# Reading the interface between a minibinder and glutaredoxin 2

The starting design is a helical minibinder of 69 residues, set against glutaredoxin 2 from Pseudomonadota.

Target sequence: MKLYVYDHCPFCVKARTIFGLKDTAFDLVILLNDDEATPKRMIGKKMAPILEHDGRYIAESMDIVAHVDGLSGDRVLTGASNPALTDWNSEVTGPLYSLAIPRWANAGFEEFSTPAARAYFTRNKEAMLGSFKDHWRPAPTISRR

Starting design: MRSRFSLRYYISEILRSSEDEDDDEYKRVAEEIHKRFESAIEKKEPISEEDLEAFQLLVVRLIAKRLDR

Predicted structure:
């Protein structure tokens, strides 16, 4: 199996985590962040993660998780829903991504190994969030708001 | 296989990194997720989709703190 990812991407972290929980072997492939052709050829859109298994492509992190969880042994993702944790996840996602995205843009992730790929990411995320200079904060601080 | 992500490493580091957080709820979630993922590996106990999402958010926080250093 091959898993196509960006190292910075939280959805890709989620997909990689199920391989660890199930002790399942895979080949990791880092895509350049400005590579639109490769993911469009695989799944018809530019996104990650993508799982390649037996000549088929699976997009969407939770669909990948469900597929891998079902490959061997008992499923791990059978735990009861937790509404309090759902609320916490929703509350912290926005503030946390606002802190993380500018840091990712400046970090040595392989998907940003060319200046073009880094500029592509920065341009797209600043269009969404506003200038990184205006939004940067020290990482130890998390706001509940 | 090339991976910079180690599940056992991050399970431990999430808890250790939470010790300096000011937010008591953040610390409590980090402790809960650490315990659940340890049990999933060692005892084959199930986790929820919310547990997996919280884990990835805790990893995002951990990495952001390290990138500031």
């Amino acid at each position: 199996m091959k898993l196509y990812v960006y190292d910075h991407c939280p959805f890709c972290v989620k997909a990689r985590t199920i391989f660890g929980l199930k002790d399942t072997a895979f080949d990791l492939v880092i895509l350049l962040n400005d590579d639109e052709a490769t993911p469009k050829r695989m799944i018809g859109k530019k996104m990650a993660p993508i799982l390649e298994h037996d000549g088929r492509y699976i997009a969407e992190s939770m669909d990948i998780v469900a597929h891998v969880d079902g490959l061997s042994g008992d499923r791990v993702l059978t735990g009861a829903s937790n509404p309090a944790l759902t609320d916490w996840n929703s509350e912290v996602t926005g503030p946390l991504y606002s802190l993380a995205i500018p840091r990712w843009a400046n970090a040595g992730f392989e998907e940003f190994s060319t200046p073009a790929a880094r500029a592509y990411f920065t341009r797209n995320k600043e269009a969404m969030l506003g200038s990184f200079k205006d939004h940067w904060r020290p990482a130890p601080t998390i706001s509940r708001r | 296989m090339r991976s910079r992500f180690s599940l056992r490493y991050y399970i431990s580091e999430i808890l250790r990194s939470s010790e300096d957080e000011d937010d008591d709820e953040y610390k409590r979630v980090a402790e809960e997720i650490h315990k659940r993922f340890e049990s999933a590996i060692e005892k084959k106990e199930p986790i929820s989709e919310e547990d997996l999402e919280a884990f990835q958010l805790l990893v995002v926080r951990l990495i952001a703190k390290r990138l500031d250093r």

Binder helix 3 supplies most of the interface, running from target M62 past P10 and L96 to R103. The loop before it pairs with the target backbone at V76, T78 and G79. Helix 2 rests against target W88, and helix 1 lies near target T17 and L21.

Every structure and change in binding here is computed by a model, not measured. Mutations are always in the binder, and each design is compared with the baseline, the best design so far.

## D24E/R61M/D68R

Q: What does D24E/R61M/D68R do to the starting design?

A: Predicted binding is essentially unchanged. Position 24 stays off the target. M61 trades target P140 for W88 and V92, keeping L96. R68 replaces a salt bridge to target R103 with a pairing of like charges, so either that bridge is dispensable or other contacts compensate.

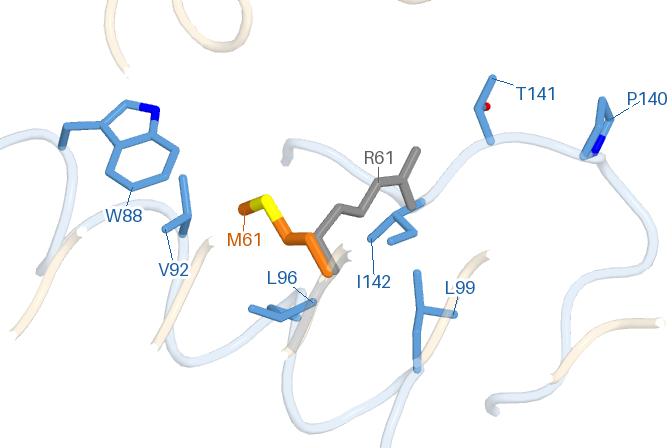
R61M near target W88, V92, L96 and P140, with the old side chain gray, the new one orange and target residues blue. Each close-up shows one of several predicted models, with close polar atoms joined by dashes; a bond that most other predictions lack is treated as absent in the text.

## E21Q/R36K/L57I

Q: How does E21Q/R36K/L57I compare?

A: It ranks about level with the baseline. Positions 21 and 36 only graze the target. In helix 3, I57 keeps target W88 and N89 and exchanges T93 and L96 for V92. This largely nonpolar patch seems to accept either shape of hydrophobic side chain.

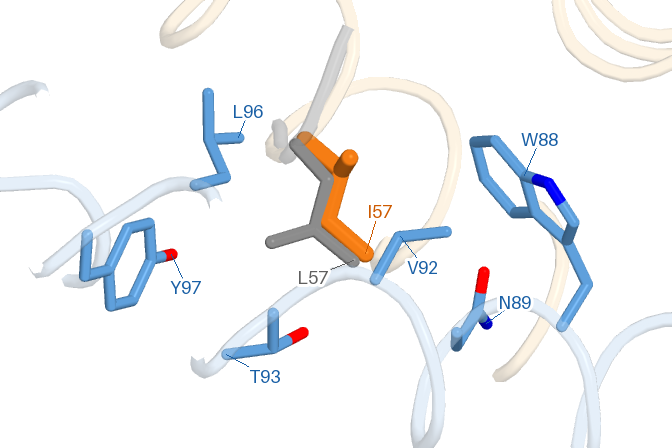
L57I beside target W88, N89, V92, T93 and L96.

## F37Q/P46E/L57N

Q: What follows from F37Q/P46E/L57N?

A: A large predicted loss. Q37 in helix 2 only brushes target L21, where phenylalanine sat snugly, and E46 in the loop loses target G79. N57 hydrogen-bonds to target N89 and T93 but leaves L96. The new bonds probably cannot repay the lost hydrophobic contact.

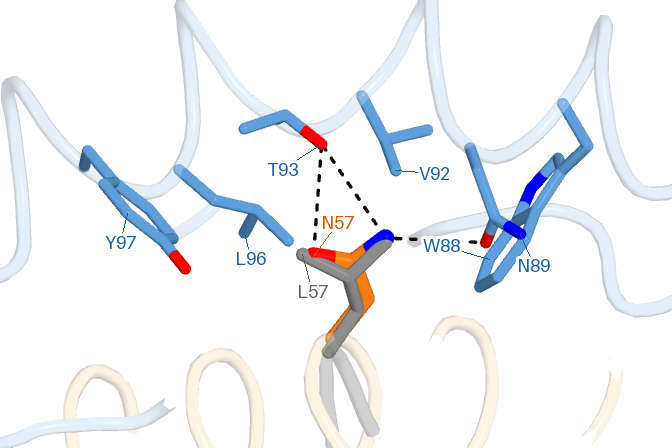
L57N among target W88, N89, T93 and L96.

## I33D/A54K/Q56I

Q: Where does I33D/A54K/Q56I rank?

A: Far worse than the baseline. D33 and K54 both lose touch with target L85, although I56 adds target V13, K14 and T17 to its contact with P10. Placing charges near the nonpolar L85 and W88 is a plausible cause.

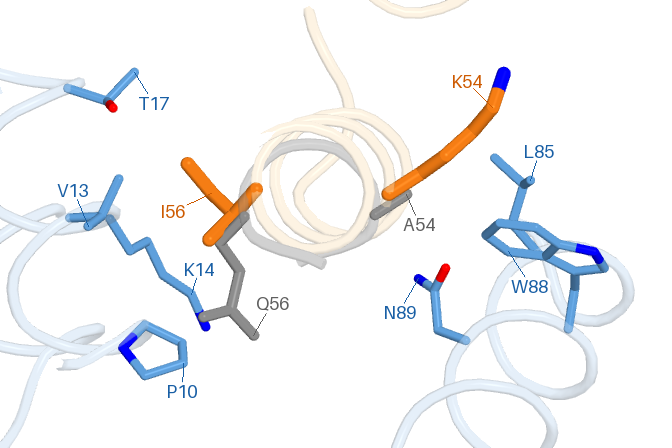
Q56I and A54K with target P10, V13, K14, T17, L85 and W88.

## E21Q/E32D/L52N

Q: How does the model rate E21Q/E32D/L52N?

A: Predicted affinity falls sharply. L52 in helix 3 nestles among target K14, T17, M62 and V65, whereas the polar N52 makes only glancing contact. Positions 21 and 32 are peripheral, making the unfilled pocket the likeliest explanation.

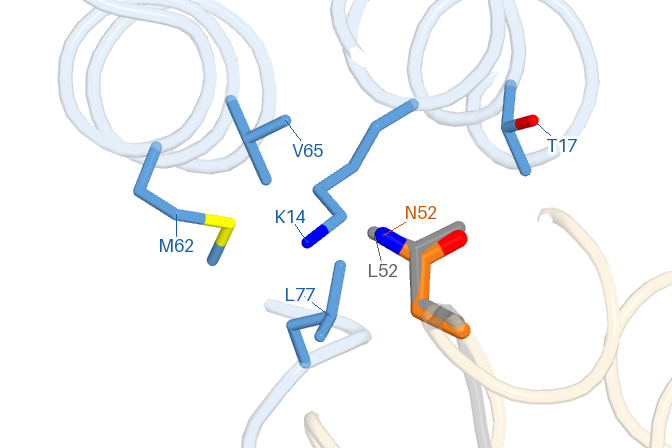
L52N with target K14, T17, M62, V65 and L77.

## S3R/R4S/E53N

Q: What is the effect of S3R/R4S/E53N?

A: Predicted binding holds about steady. Positions 3 and 4 in helix 1 have little target contact before or after. Position 53 gives up target N89 for a hydrogen bond to K14, apparently an even exchange between polar neighbors.

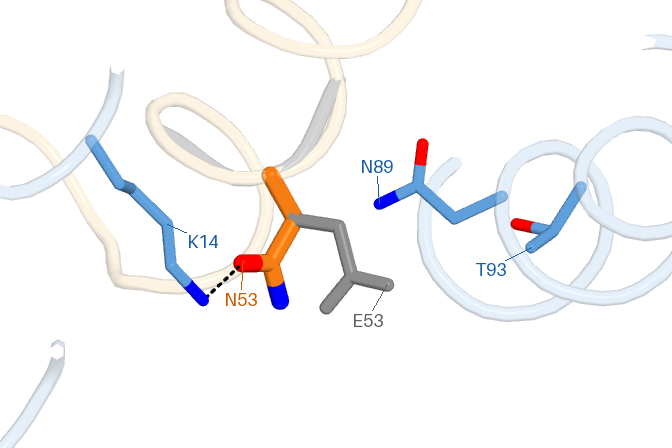
E53N near target K14, N89 and T93.

## R4S/L7I/R61Y

Q: How does R4S/L7I/R61Y fare?

A: Predicted binding is weaker. S4 merely skims target F26, and I7 keeps target G20 and L21 while adding T17. Y61 retains target L96 but loses P140. Binder helix 2 also sheds some contact with target L85 and W88, so the cause is hard to place.

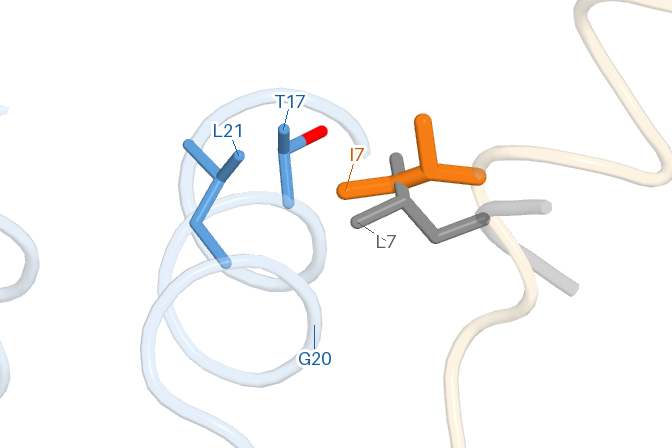
L7I against target T17, G20 and L21.

## Y10F/Q56M/R61Y

Q: What happens with Y10F/Q56M/R61Y?

A: It ranks worse. Position 10 stays clear of the target, M56 adds target K14 alongside P10, and Y61 again loses target P140. Both designs with Y61 do worse, which casts suspicion on tyrosine without isolating it.

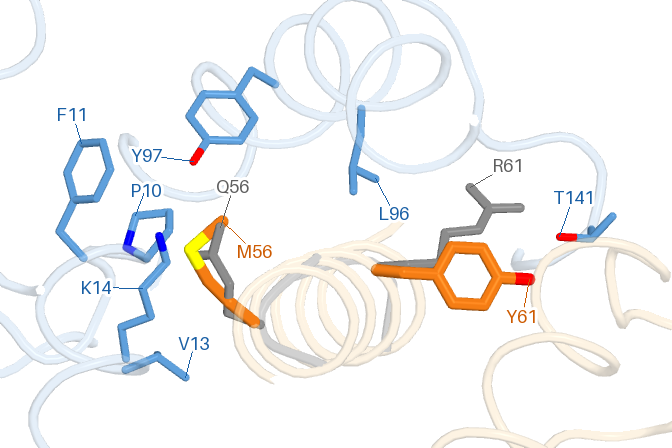
Q56M and R61Y with target P10, K14 and L96.

## S48Y/L58N/D68S

Q: What does S48Y/L58N/D68S bring?

A: Predicted binding is greatly reduced. Y48 extends from target G79 along A80 to N82, but N58 leaves target W88. S68 keeps a hydrogen bond to target R103 while losing the salt bridge and the bond to the A139 backbone. Binder L7 also comes off target G20 and L21, so several losses may add up.

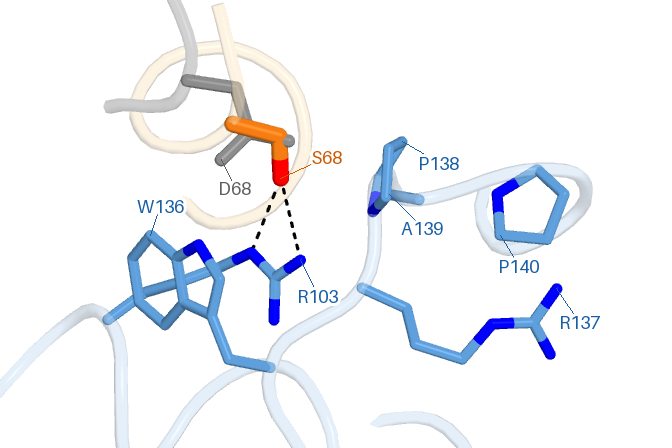
D68S near target R103 and A139.

## S3K/I41L/K65R

Q: Does S3K/I41L/K65R change the ranking?

A: It ranks about the same. K3 settles against target L28 and L41 against target L21, firming up faint contacts, while R65 loses a slight touch on target A139. These adjustments at the rim appear to count for little.

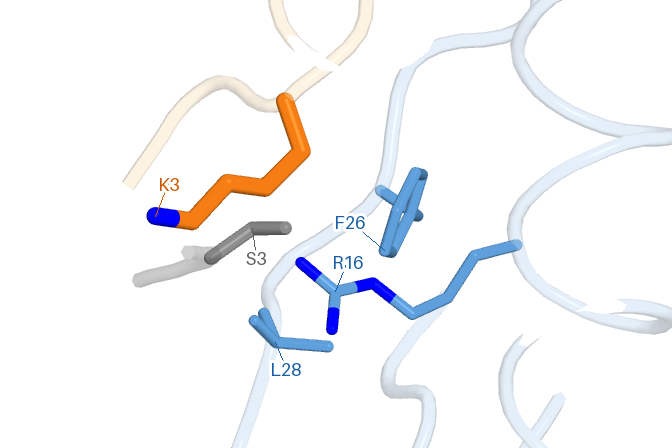
S3K near target R16, F26 and L28, with the old binder overlaid on the new pose.

## E50D/F55I/R61M

Q: How does E50D/F55I/R61M perform?

A: Predicted affinity falls. D50 preserves the hydrogen bonds to target S81 and T86 and adds one to the N82 backbone. M61 swaps target P140 for W88. The smaller I55 hardly reaches target T17, which the phenyl ring covered, and may account for the decline.

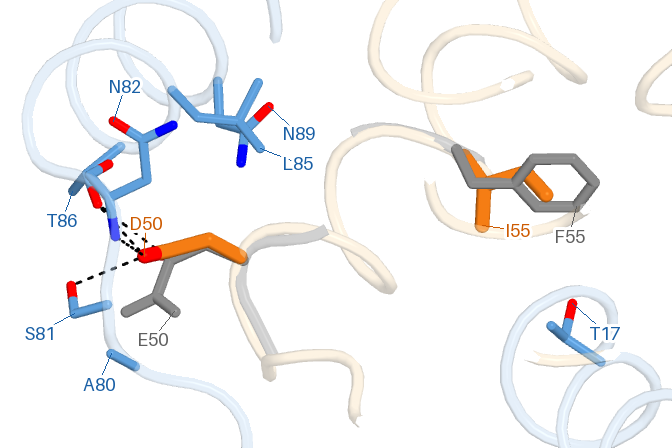
E50D and F55I with target T17, S81, N82 and T86.

## I47L/E49I/R61W

Q: What comes of I47L/E49I/R61W?

A: There is no clear predicted gain or loss. L47 trades target L77 for L21 and keeps the loop's backbone hydrogen bonds. I49 meets target M62 as glutamate did. W61 holds target L96 without P140, suggesting that losing P140 alone does not explain the tyrosine results.

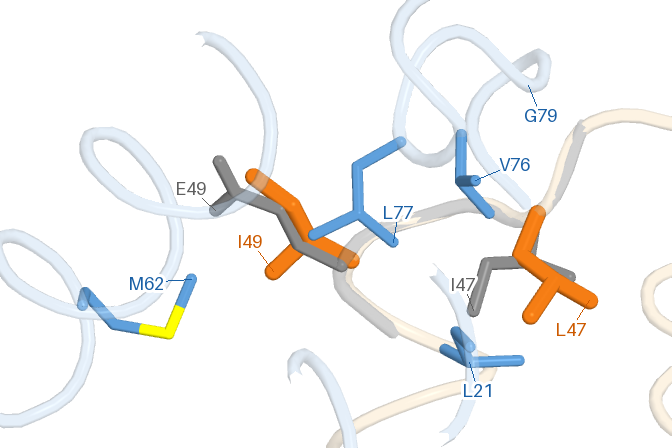
I47L and E49I beside target L21, M62, V76 and L77.

## Y26F/V29N/A64V

Q: How does Y26F/V29N/A64V rank?

A: Predicted binding is improved, and this becomes the baseline. Binder F26 and N29 remain against target W88, though N29 loses L85. In helix 3, A64 only grazed the target, whereas V64 fits against target L99, A100, R103 and A139. Filling that space with a larger nonpolar group probably helps, but all three mutations carry forward together.

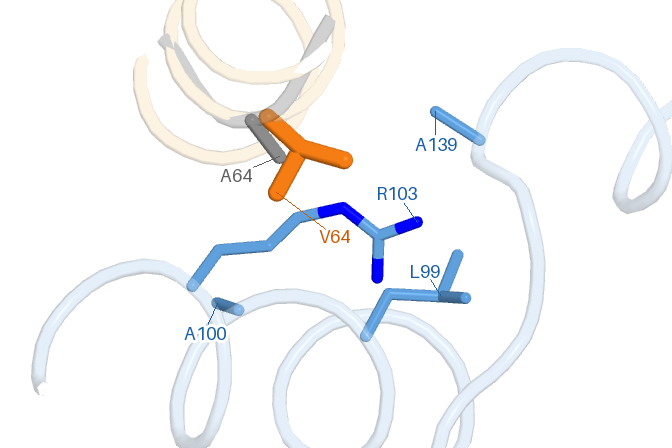
A64V with target L99, A100, R103 and A139.

## E21Q/I47Y/D68Q

Q: What does E21Q/I47Y/D68Q do to this baseline?

A: Predicted binding is much weaker. Q21 reaches target T141. Y47 keeps the backbone pairing but trades target V76 for L21, and Q68 abandons target R103 and A139 for I142. Binder E50 also loses its hydrogen bond to target T86. A bulky ring in the loop, the lost grip at 68, or both could be responsible.

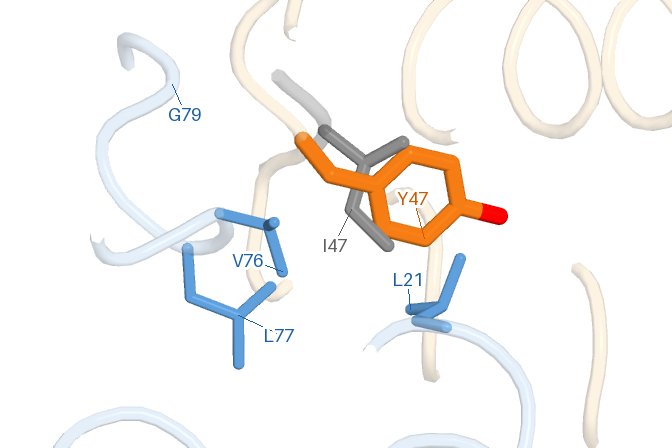
I47Y near target L21, V76, L77 and G79.

## F5R/E21D/D68E

Q: Where does F5R/E21D/D68E land?

A: Predicted affinity hardly moves. R5 gives up target V13, R16 and T17, and D21 loses a faint touch on target S143. E68 keeps its negative charge and the salt bridge to target R103. Binder S3 gains hydrogen bonds to the backbone of target F19 and T24, perhaps offsetting the missing ring.

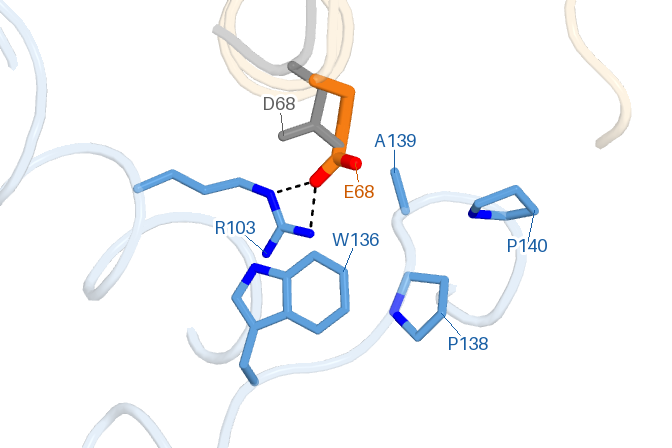
D68E beside target R103 and A139.

## N29Y/R61L/D68I

Q: What results from N29Y/R61L/D68I?

A: It ranks far worse. Y29 reaches target L85 as well as W88, but L61 loses target I142 and a hydrogen bond to the A139 backbone. I68 can neither hydrogen-bond nor pair with a charge, and binder V64 slips off target L99 and R103. The end of helix 3 appears to lose its hold.

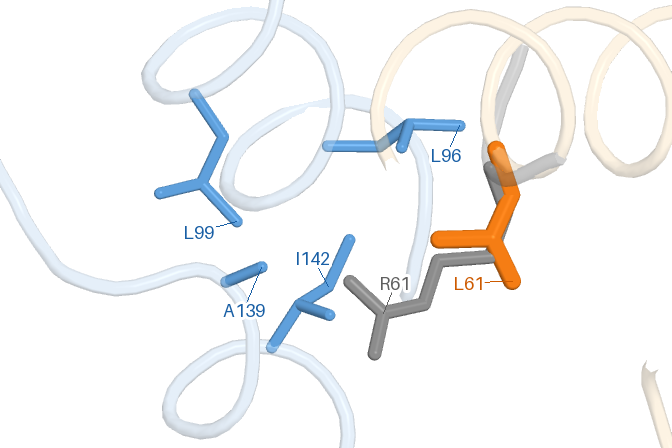
R61L near target L96, L99, A139 and I142.

## L7R/R36H/P46N

Q: How does L7R/R36H/P46N compare?

A: Predicted affinity drops steeply. R7 leaves target L21 for F19, F26 and the T24 backbone, while H36 loses a faint touch on target N82. N46 hydrogen-bonds to target T78 but loses G79. Giving up leucine's nonpolar fit and proline's rigidity may outweigh the new bonds.

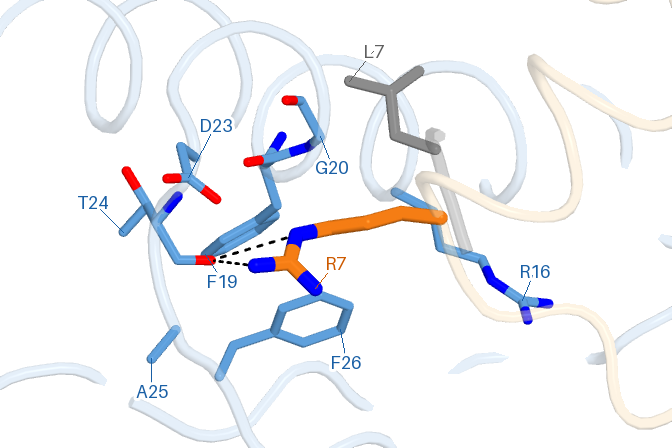
L7R near target F19, G20, T24 and F26, with the old binder overlaid on the new pose.

## L7A/D51E/F55L

Q: What does the model make of L7A/D51E/F55L?

A: A predicted loss. E51 sits more firmly on target L85 and L55 still meets target T17, but the short A7 no longer reaches target G20 or L21. That gap may matter, although this is also another design that suffers without F55.

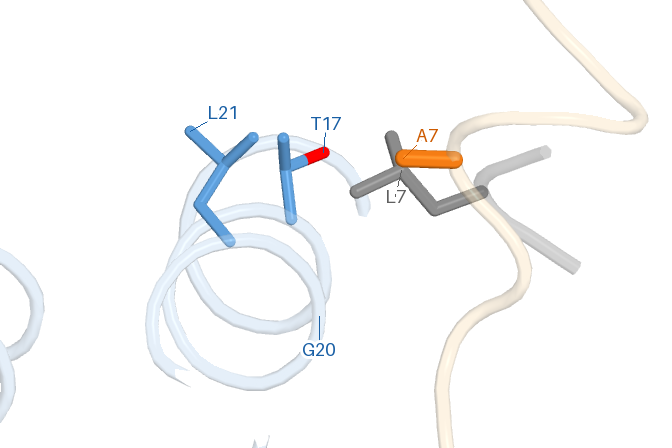
L7A with target T17, G20 and L21.

## R2S/S3E/Q56M

Q: How does R2S/S3E/Q56M fare?

A: Predicted binding is stronger, and these mutations are kept. Position 2 stays off the target. E3 forms a salt bridge with target R16 and lies against F19 and F26, while binder R4 gains hydrogen bonds to the backbone of target G20 and L21. M56 touches target P10, V13 and K14, as glutamine does in the baseline. The firmer attachment of helix 1 is a likely contributor, though no mutation is isolated.

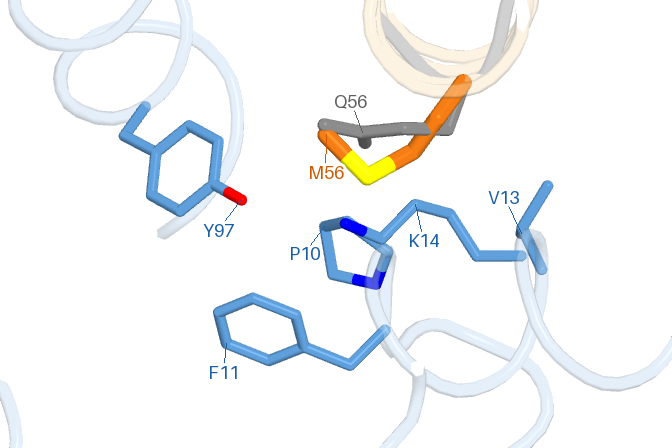
Q56M beside target P10, V13 and K14.

## The resulting design

The best design overall combines Y26F/V29N/A64V with R2S/S3E/Q56M. It ranks better than the start, and its interface is predicted with confidence.

Final design: MSERFSLRYYISEILRSSEDEDDDEFKRNAEEIHKRFESAIEKKEPISEEDLEAFMLLVVRLIVKRLDR

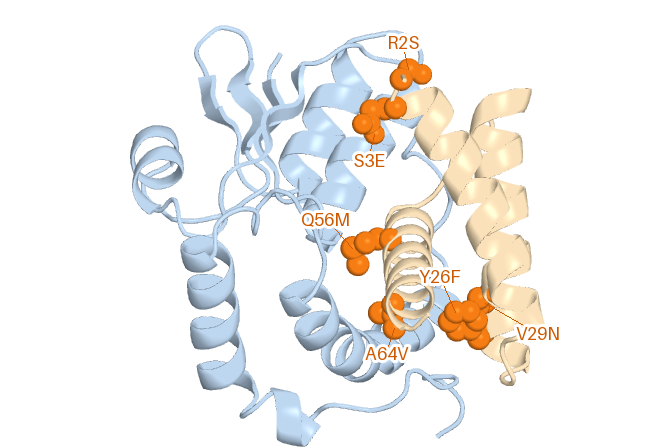
The whole final complex, with the target pale blue, the binder pale orange and side chains that differ from the start as orange spheres.

## What this target wants

Mutations always come in groups, so each preference is an inference. The predictions favor a hydrophobic face on binder helix 3: L52 at target M62 and V65, F55 over target T17, leucine or isoleucine at 57 near target N89, and V64 against target L99 and A100. Binder L7 and F37 cover target L21. In the binder loop, proline at 46 and isoleucine or leucine at 47 suit the backbone pairing with target V76, T78 and G79.

Around that core, the predictions favor binder E3 facing target R16, E50 bonding to target S81 and T86, and R61 reaching the target A139 backbone. An acid at binder 68 complements target R103, though arginine is tolerated in one design. Every design with an uncharged residue there does much worse.

The predictions argue against polar replacements at binder 37, 52, 57 and 58, charges at 33 and 54, and tyrosine at 47 or 61. Extra hydrogen bonds do not appear to make up for lost hydrophobic fit.